User: The target is a TfoX/Sxy family protein from Micrococcales.

Target sequence: MELVDRVRAALPRAQERRMFGGTGFLVDGALACSVSPRGLLVRTGRELFAGLVRRPGVAPMVMGGRTSRGWVHVAPDALGDDASLREWVEVAVSAARAAG

Starting minibinder: QEVRVFKEAPNKLVVIVSAIIKGVLYSFRFEVEDGRLIKAQKLDKDLNVLKDLDVDDPDLLSGSDEQGNFEVLITNDGDPNVPEVFASEADVQ

All structures and binding outcomes here are computed, not measured. Judge the binder variant Asp34Asn: does predicted binding drop?

Expert: No, it holds steady. Neither side chain at this loop position keeps a contact with the target, though binder Arg36 gains a hydrogen bond to the backbone of target Gly64. The starting design remains the incumbent.

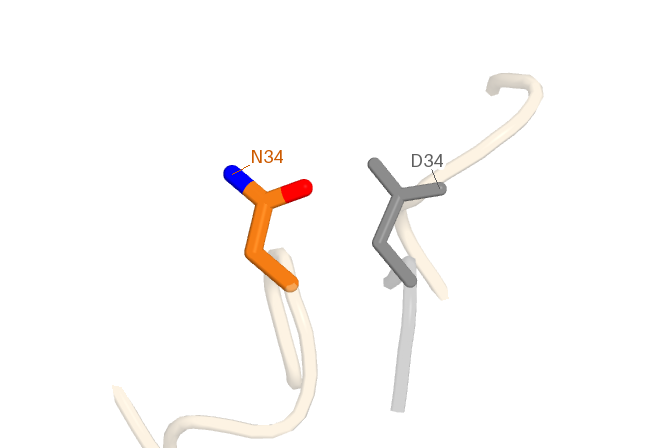
Asp34Asn, old side chain gray and new orange, with no target residue (otherwise blue) near enough to draw. Only one of the repeated predictions is pictured each time, with dashes for its possible hydrogen bonds; a bond that most other predictions lack is treated as absent in the text.

User: Up, down, or flat: predicted binding after Gly35Asn?

Expert: Flat, so it is not kept. This loop position has no lasting target contact before or after. Elsewhere, binder Asn76 stops packing against target Ala99, at no apparent cost.

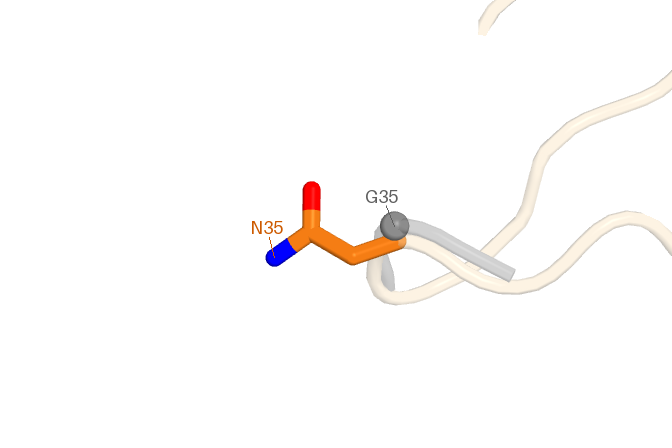
Gly35Asn, with the old binder overlaid on the new pose.

User: Is Glu84Arg predicted to be a stronger binder?

Expert: No, a far weaker one. Binder Glu84 rests against target Ala30, hydrogen-bonds to the Leu31 backbone and forms a salt bridge with Arg43. The variant has no reliable docking, plausibly because the charge reversal turns that attraction into repulsion.

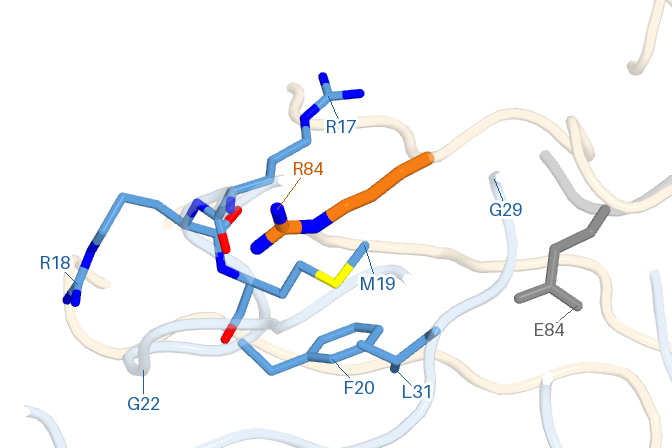
Glu84Arg on the incumbent's pose, near target Arg17, Phe20 and Leu31.

User: Might Val72Arg be expected to bind more poorly?

Expert: Yes, far poorer binding is expected. The valine only grazes target Phe20, yet the variant cannot be placed with confidence. A long, charged side chain may disturb the strand that presents binder Glu71 and Leu73 to that ring.

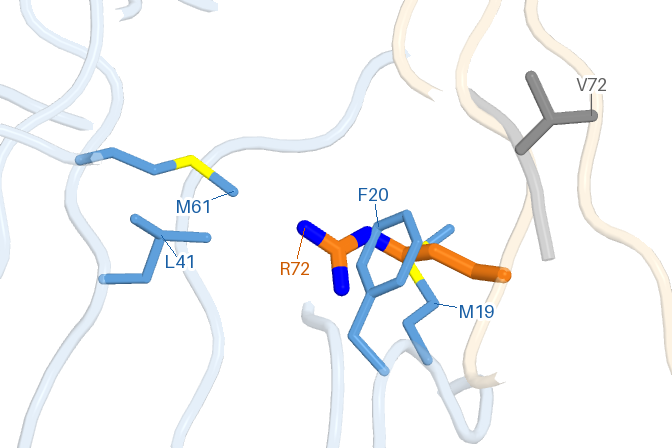
Val72Arg on the incumbent's pose, near target Met19, Phe20, Leu41 and Met61.

User: Judge Phe86Lys: does modelled binding drop?

Expert: Yes, steeply. The binder's ring lies against target Arg17, Met19 and Phe20, and with lysine no convincing complex emerges. The substitution probably sacrifices hydrophobic packing while putting positive charge beside an arginine.

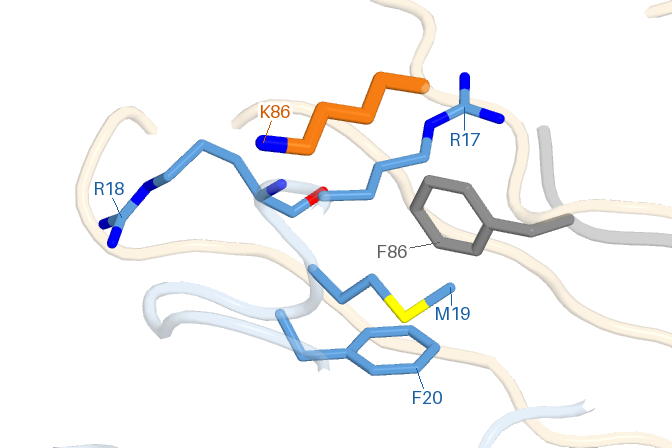
Phe86Lys on the incumbent's pose, near target Arg17, Arg18, Met19 and Phe20.

User: Up, down, or flat: predicted binding after Asp59Ala/Glu84Leu?

Expert: Far down. Binder Asp59 and Glu84 pair with target Arg46 and Arg43, respectively. Nonpolar replacements can form neither salt bridge, which may explain why the docking becomes uncertain, but their separate costs are unknown.

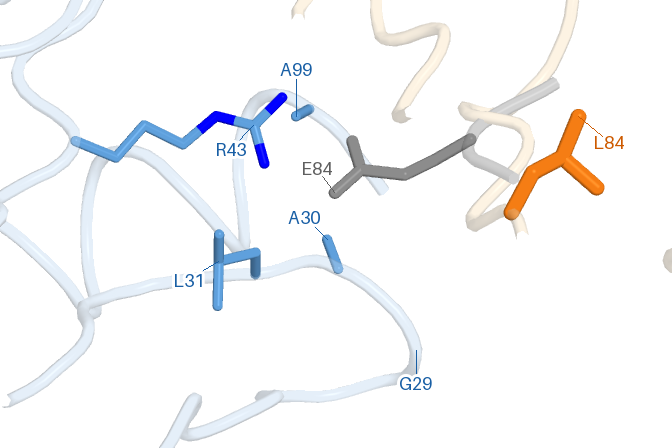
Glu84Leu on the incumbent's pose, near target Ala30, Leu31 and Arg43.

User: Is Glu84Asn/Phe86Leu a stronger binder in the predictions?

Expert: No, it is much weaker, with no dependable binding mode. Asparagine lacks the charge that pairs with target Arg43, and leucine offers less surface than phenylalanine to target Met19 and Phe20. Either loss, or both, could be responsible.

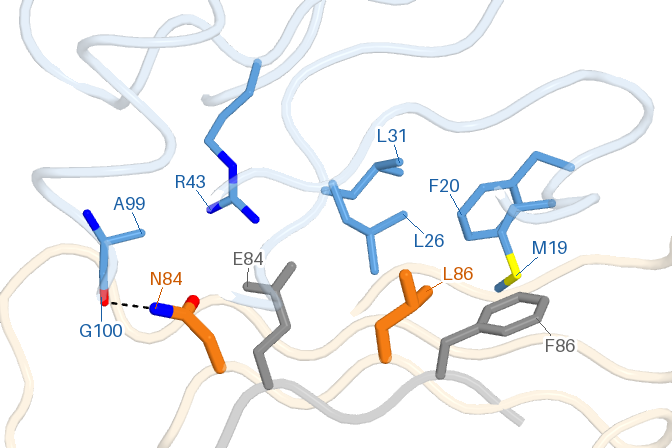
Glu84Asn/Phe86Leu, near target Met19, Phe20, Leu31 and Arg43.

User: Might Phe70Lys be expected to bind more poorly?

Expert: No; it should bind far better, and it becomes the incumbent. Neither residue at this strand position steadily touches the target, so the effect seems indirect. Binder Asp56 and Asp57 gain backbone hydrogen bonds to target Arg69 and Arg46, respectively, and binder Asp59 gains a hydrogen bond to target Ser68. Some packing against target Met61, Arg66 and Ala99 is lost.

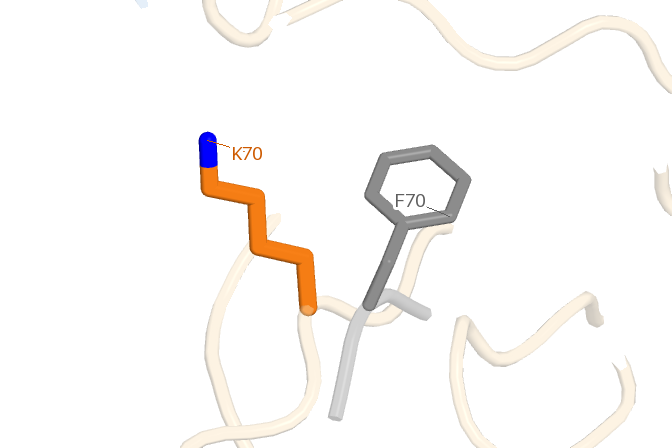
Phe70Lys, with no target residue near enough to draw.

User: Judge Asp65Tyr on this new incumbent: does predicted binding drop?

Expert: Yes, sharply. The aspartate only brushes target Gly21, yet the variant has no trustworthy placement. The bulky ring may not fit beside that target loop.

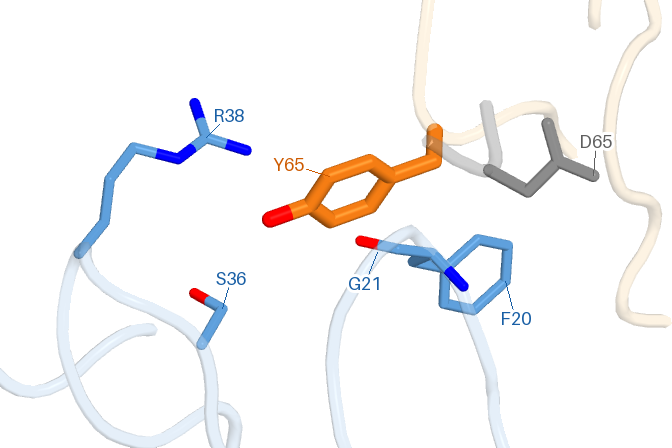
Asp65Tyr on the incumbent's pose, near target Phe20, Gly21, Ser36 and Arg38.

User: Up, down, or flat: computed binding after Asp34Thr?

Expert: Down, by a lot. A faint contact with target Gly64 disappears, as does binder Arg36's packing there. Binder Asp56 loses its salt bridge to target Arg66 and its backbone hydrogen bond to Arg69. These losses apparently outweigh the contacts that binder Leu61 and Asp91 regain with target Met61 and Arg17.

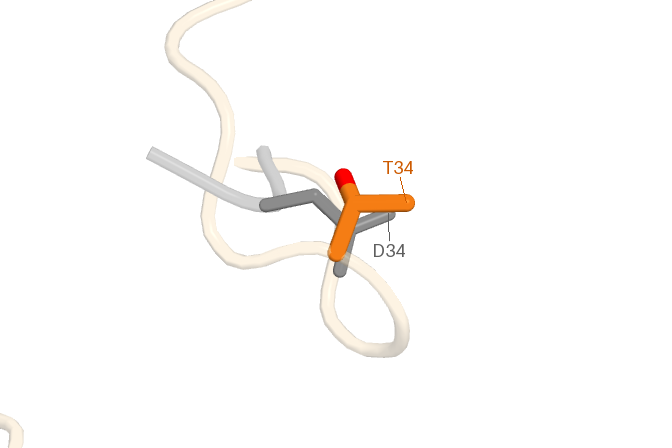
Asp34Thr, with the old binder overlaid on the new pose.

User: Is Ser64Leu predicted to bind more strongly?

Expert: No, far more weakly. Binder Ser64 and target Gly21 share a hydrogen bond between their backbones, whereas the variant finds no clear docking. A larger side chain may prevent that close approach.

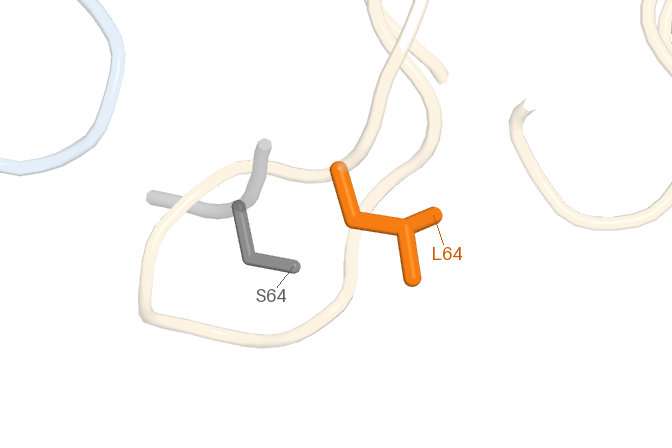
Ser64Leu on the incumbent's pose, with no target residue near enough to draw.

User: Might Phe30Tyr be expected to bind more poorly?

Expert: No; it should bind better, and it joins Phe70Lys in the incumbent. Neither ring has a stable target contact, but binder Leu61 gains packing against target Leu41 and Met61, and binder Asp56 against target Arg66. The added hydroxyl may subtly adjust how the binder sits.

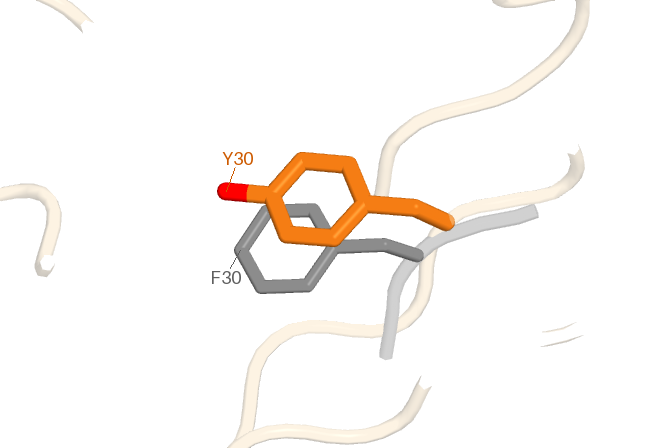
Phe30Tyr, with no target residue near enough to draw.

User: Judge Asp34Asn/Gly35Asn: does predicted binding drop?

Expert: No, it climbs, and both substitutions enter the incumbent. Before and after, position 34 skims target Gly64 and position 35 skims target Met63 and Gly64, so the contacts do not explain the gain. Each was neutral alone in the starting design; the pairing or the changed background could matter.

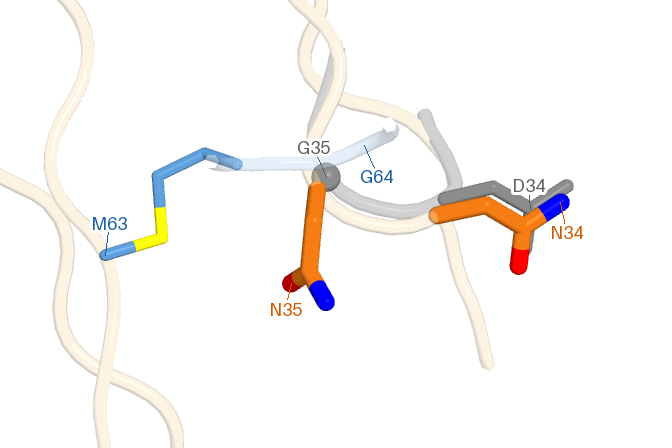
Asp34Asn/Gly35Asn, near target Met63 and Gly64.

User: Up, down, or flat: modelled binding after Ser62Trp?

Expert: Down. Serine hardly reaches target Phe20 and Met63, while tryptophan presses against Met63, and other gains include a salt bridge from binder Asp57 to target Arg46. However, binder Arg36 loses its hold on target Gly64, and binder Asp56 its backbone hydrogen bond to target Arg69. The added bulk seems to cost more than it brings.

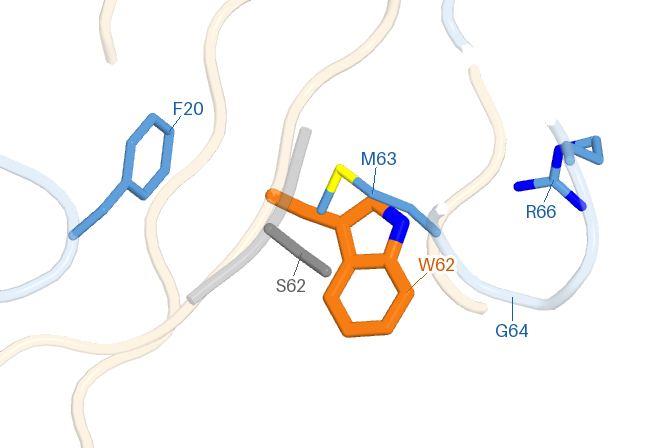
Ser62Trp, near target Phe20, Met63, Gly64 and Arg66.

User: Is Asp65His/Thr75Met predicted to be a stronger binder?

Expert: No, a much weaker one, without a well-defined complex. Binder Thr75 leans on target Arg43 and hydrogen-bonds to Trp71, and methionine lacks its hydroxyl. Histidine, like tyrosine earlier, puts a ring near target Gly21. Either substitution could be to blame.

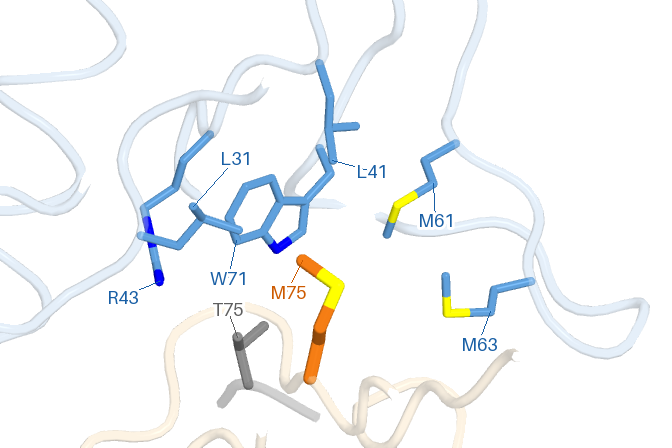
Thr75Met, near target Leu31, Leu41, Arg43 and Trp71.

User: Might Ala19Gln be expected to bind more poorly?

Expert: No; binding should be similar, and the incumbent stays. Neither residue at this binder strand position engages the target consistently.

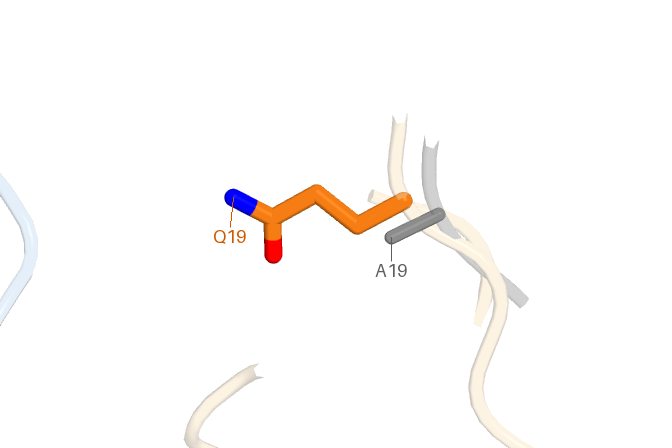
Ala19Gln, with no target residue near enough to draw.

User: Judge Asn35Leu: does computed binding drop?

Expert: No, it holds steady. Leucine, like asparagine, only grazes target Met63 and Gly64. Binder Thr75 adds packing against target Trp71 without clear benefit, so the incumbent stands.

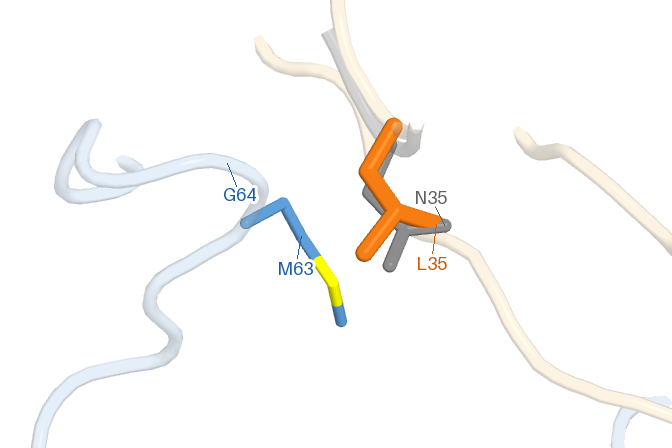
Asn35Leu, near target Met63 and Gly64.

User: Which design comes out best, and what does this target want?

Expert: The best is Phe30Tyr/Asp34Asn/Gly35Asn/Phe70Lys, which has a confidently modelled interface and is predicted to bind far better than the starting design.

Final sequence: QEVRVFKEAPNKLVVIVSAIIKGVLYSFRYEVENNRLIKAQKLDKDLNVLKDLDVDDPDLLSGSDEQGNKEVLITNDGDPNVPEVFASEADVQ

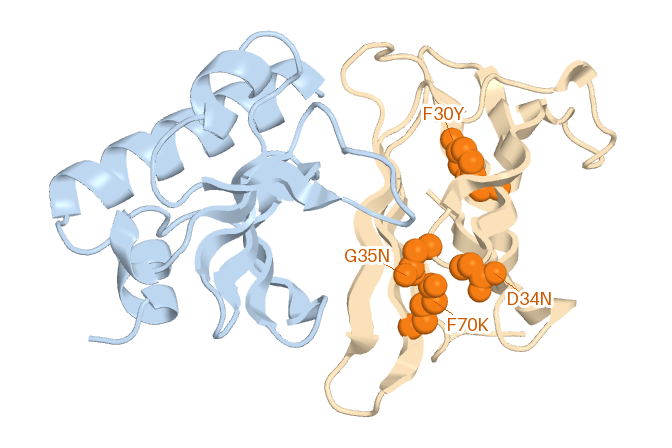
The final complex, target pale blue and binder pale orange, with substituted side chains as orange spheres.

The predictions favor acidic binder residues facing the target's arginines: Asp56 with Arg66, Asp59 with Arg46 and Arg69, Glu66 with Arg18, and Asp77 and Glu84 with Arg43. They also favor hydrophobic packing, with binder Leu61 against target Leu41, Met61 and Trp71, binder Leu73 against target Phe20 and Trp71, and binder Phe86 against target Arg17, Met19 and Phe20.

Hydrogen bonds complete the modelled interface, linking the binder backbone around positions 56 to 60 with target Arg66, Ser68 and Arg69, and binder Arg36, Ser64, Glu71 and Thr75 with target Gly64, Gly21, Phe20 and Trp71, respectively.

The predictions disfavor positive charge at binder positions 72, 84 and 86, bulky residues at 62, 64 and 65, and threonine at 34. Every predicted gain comes from positions with little or no target contact, which favors preserving the main contacts and varying the residues around them.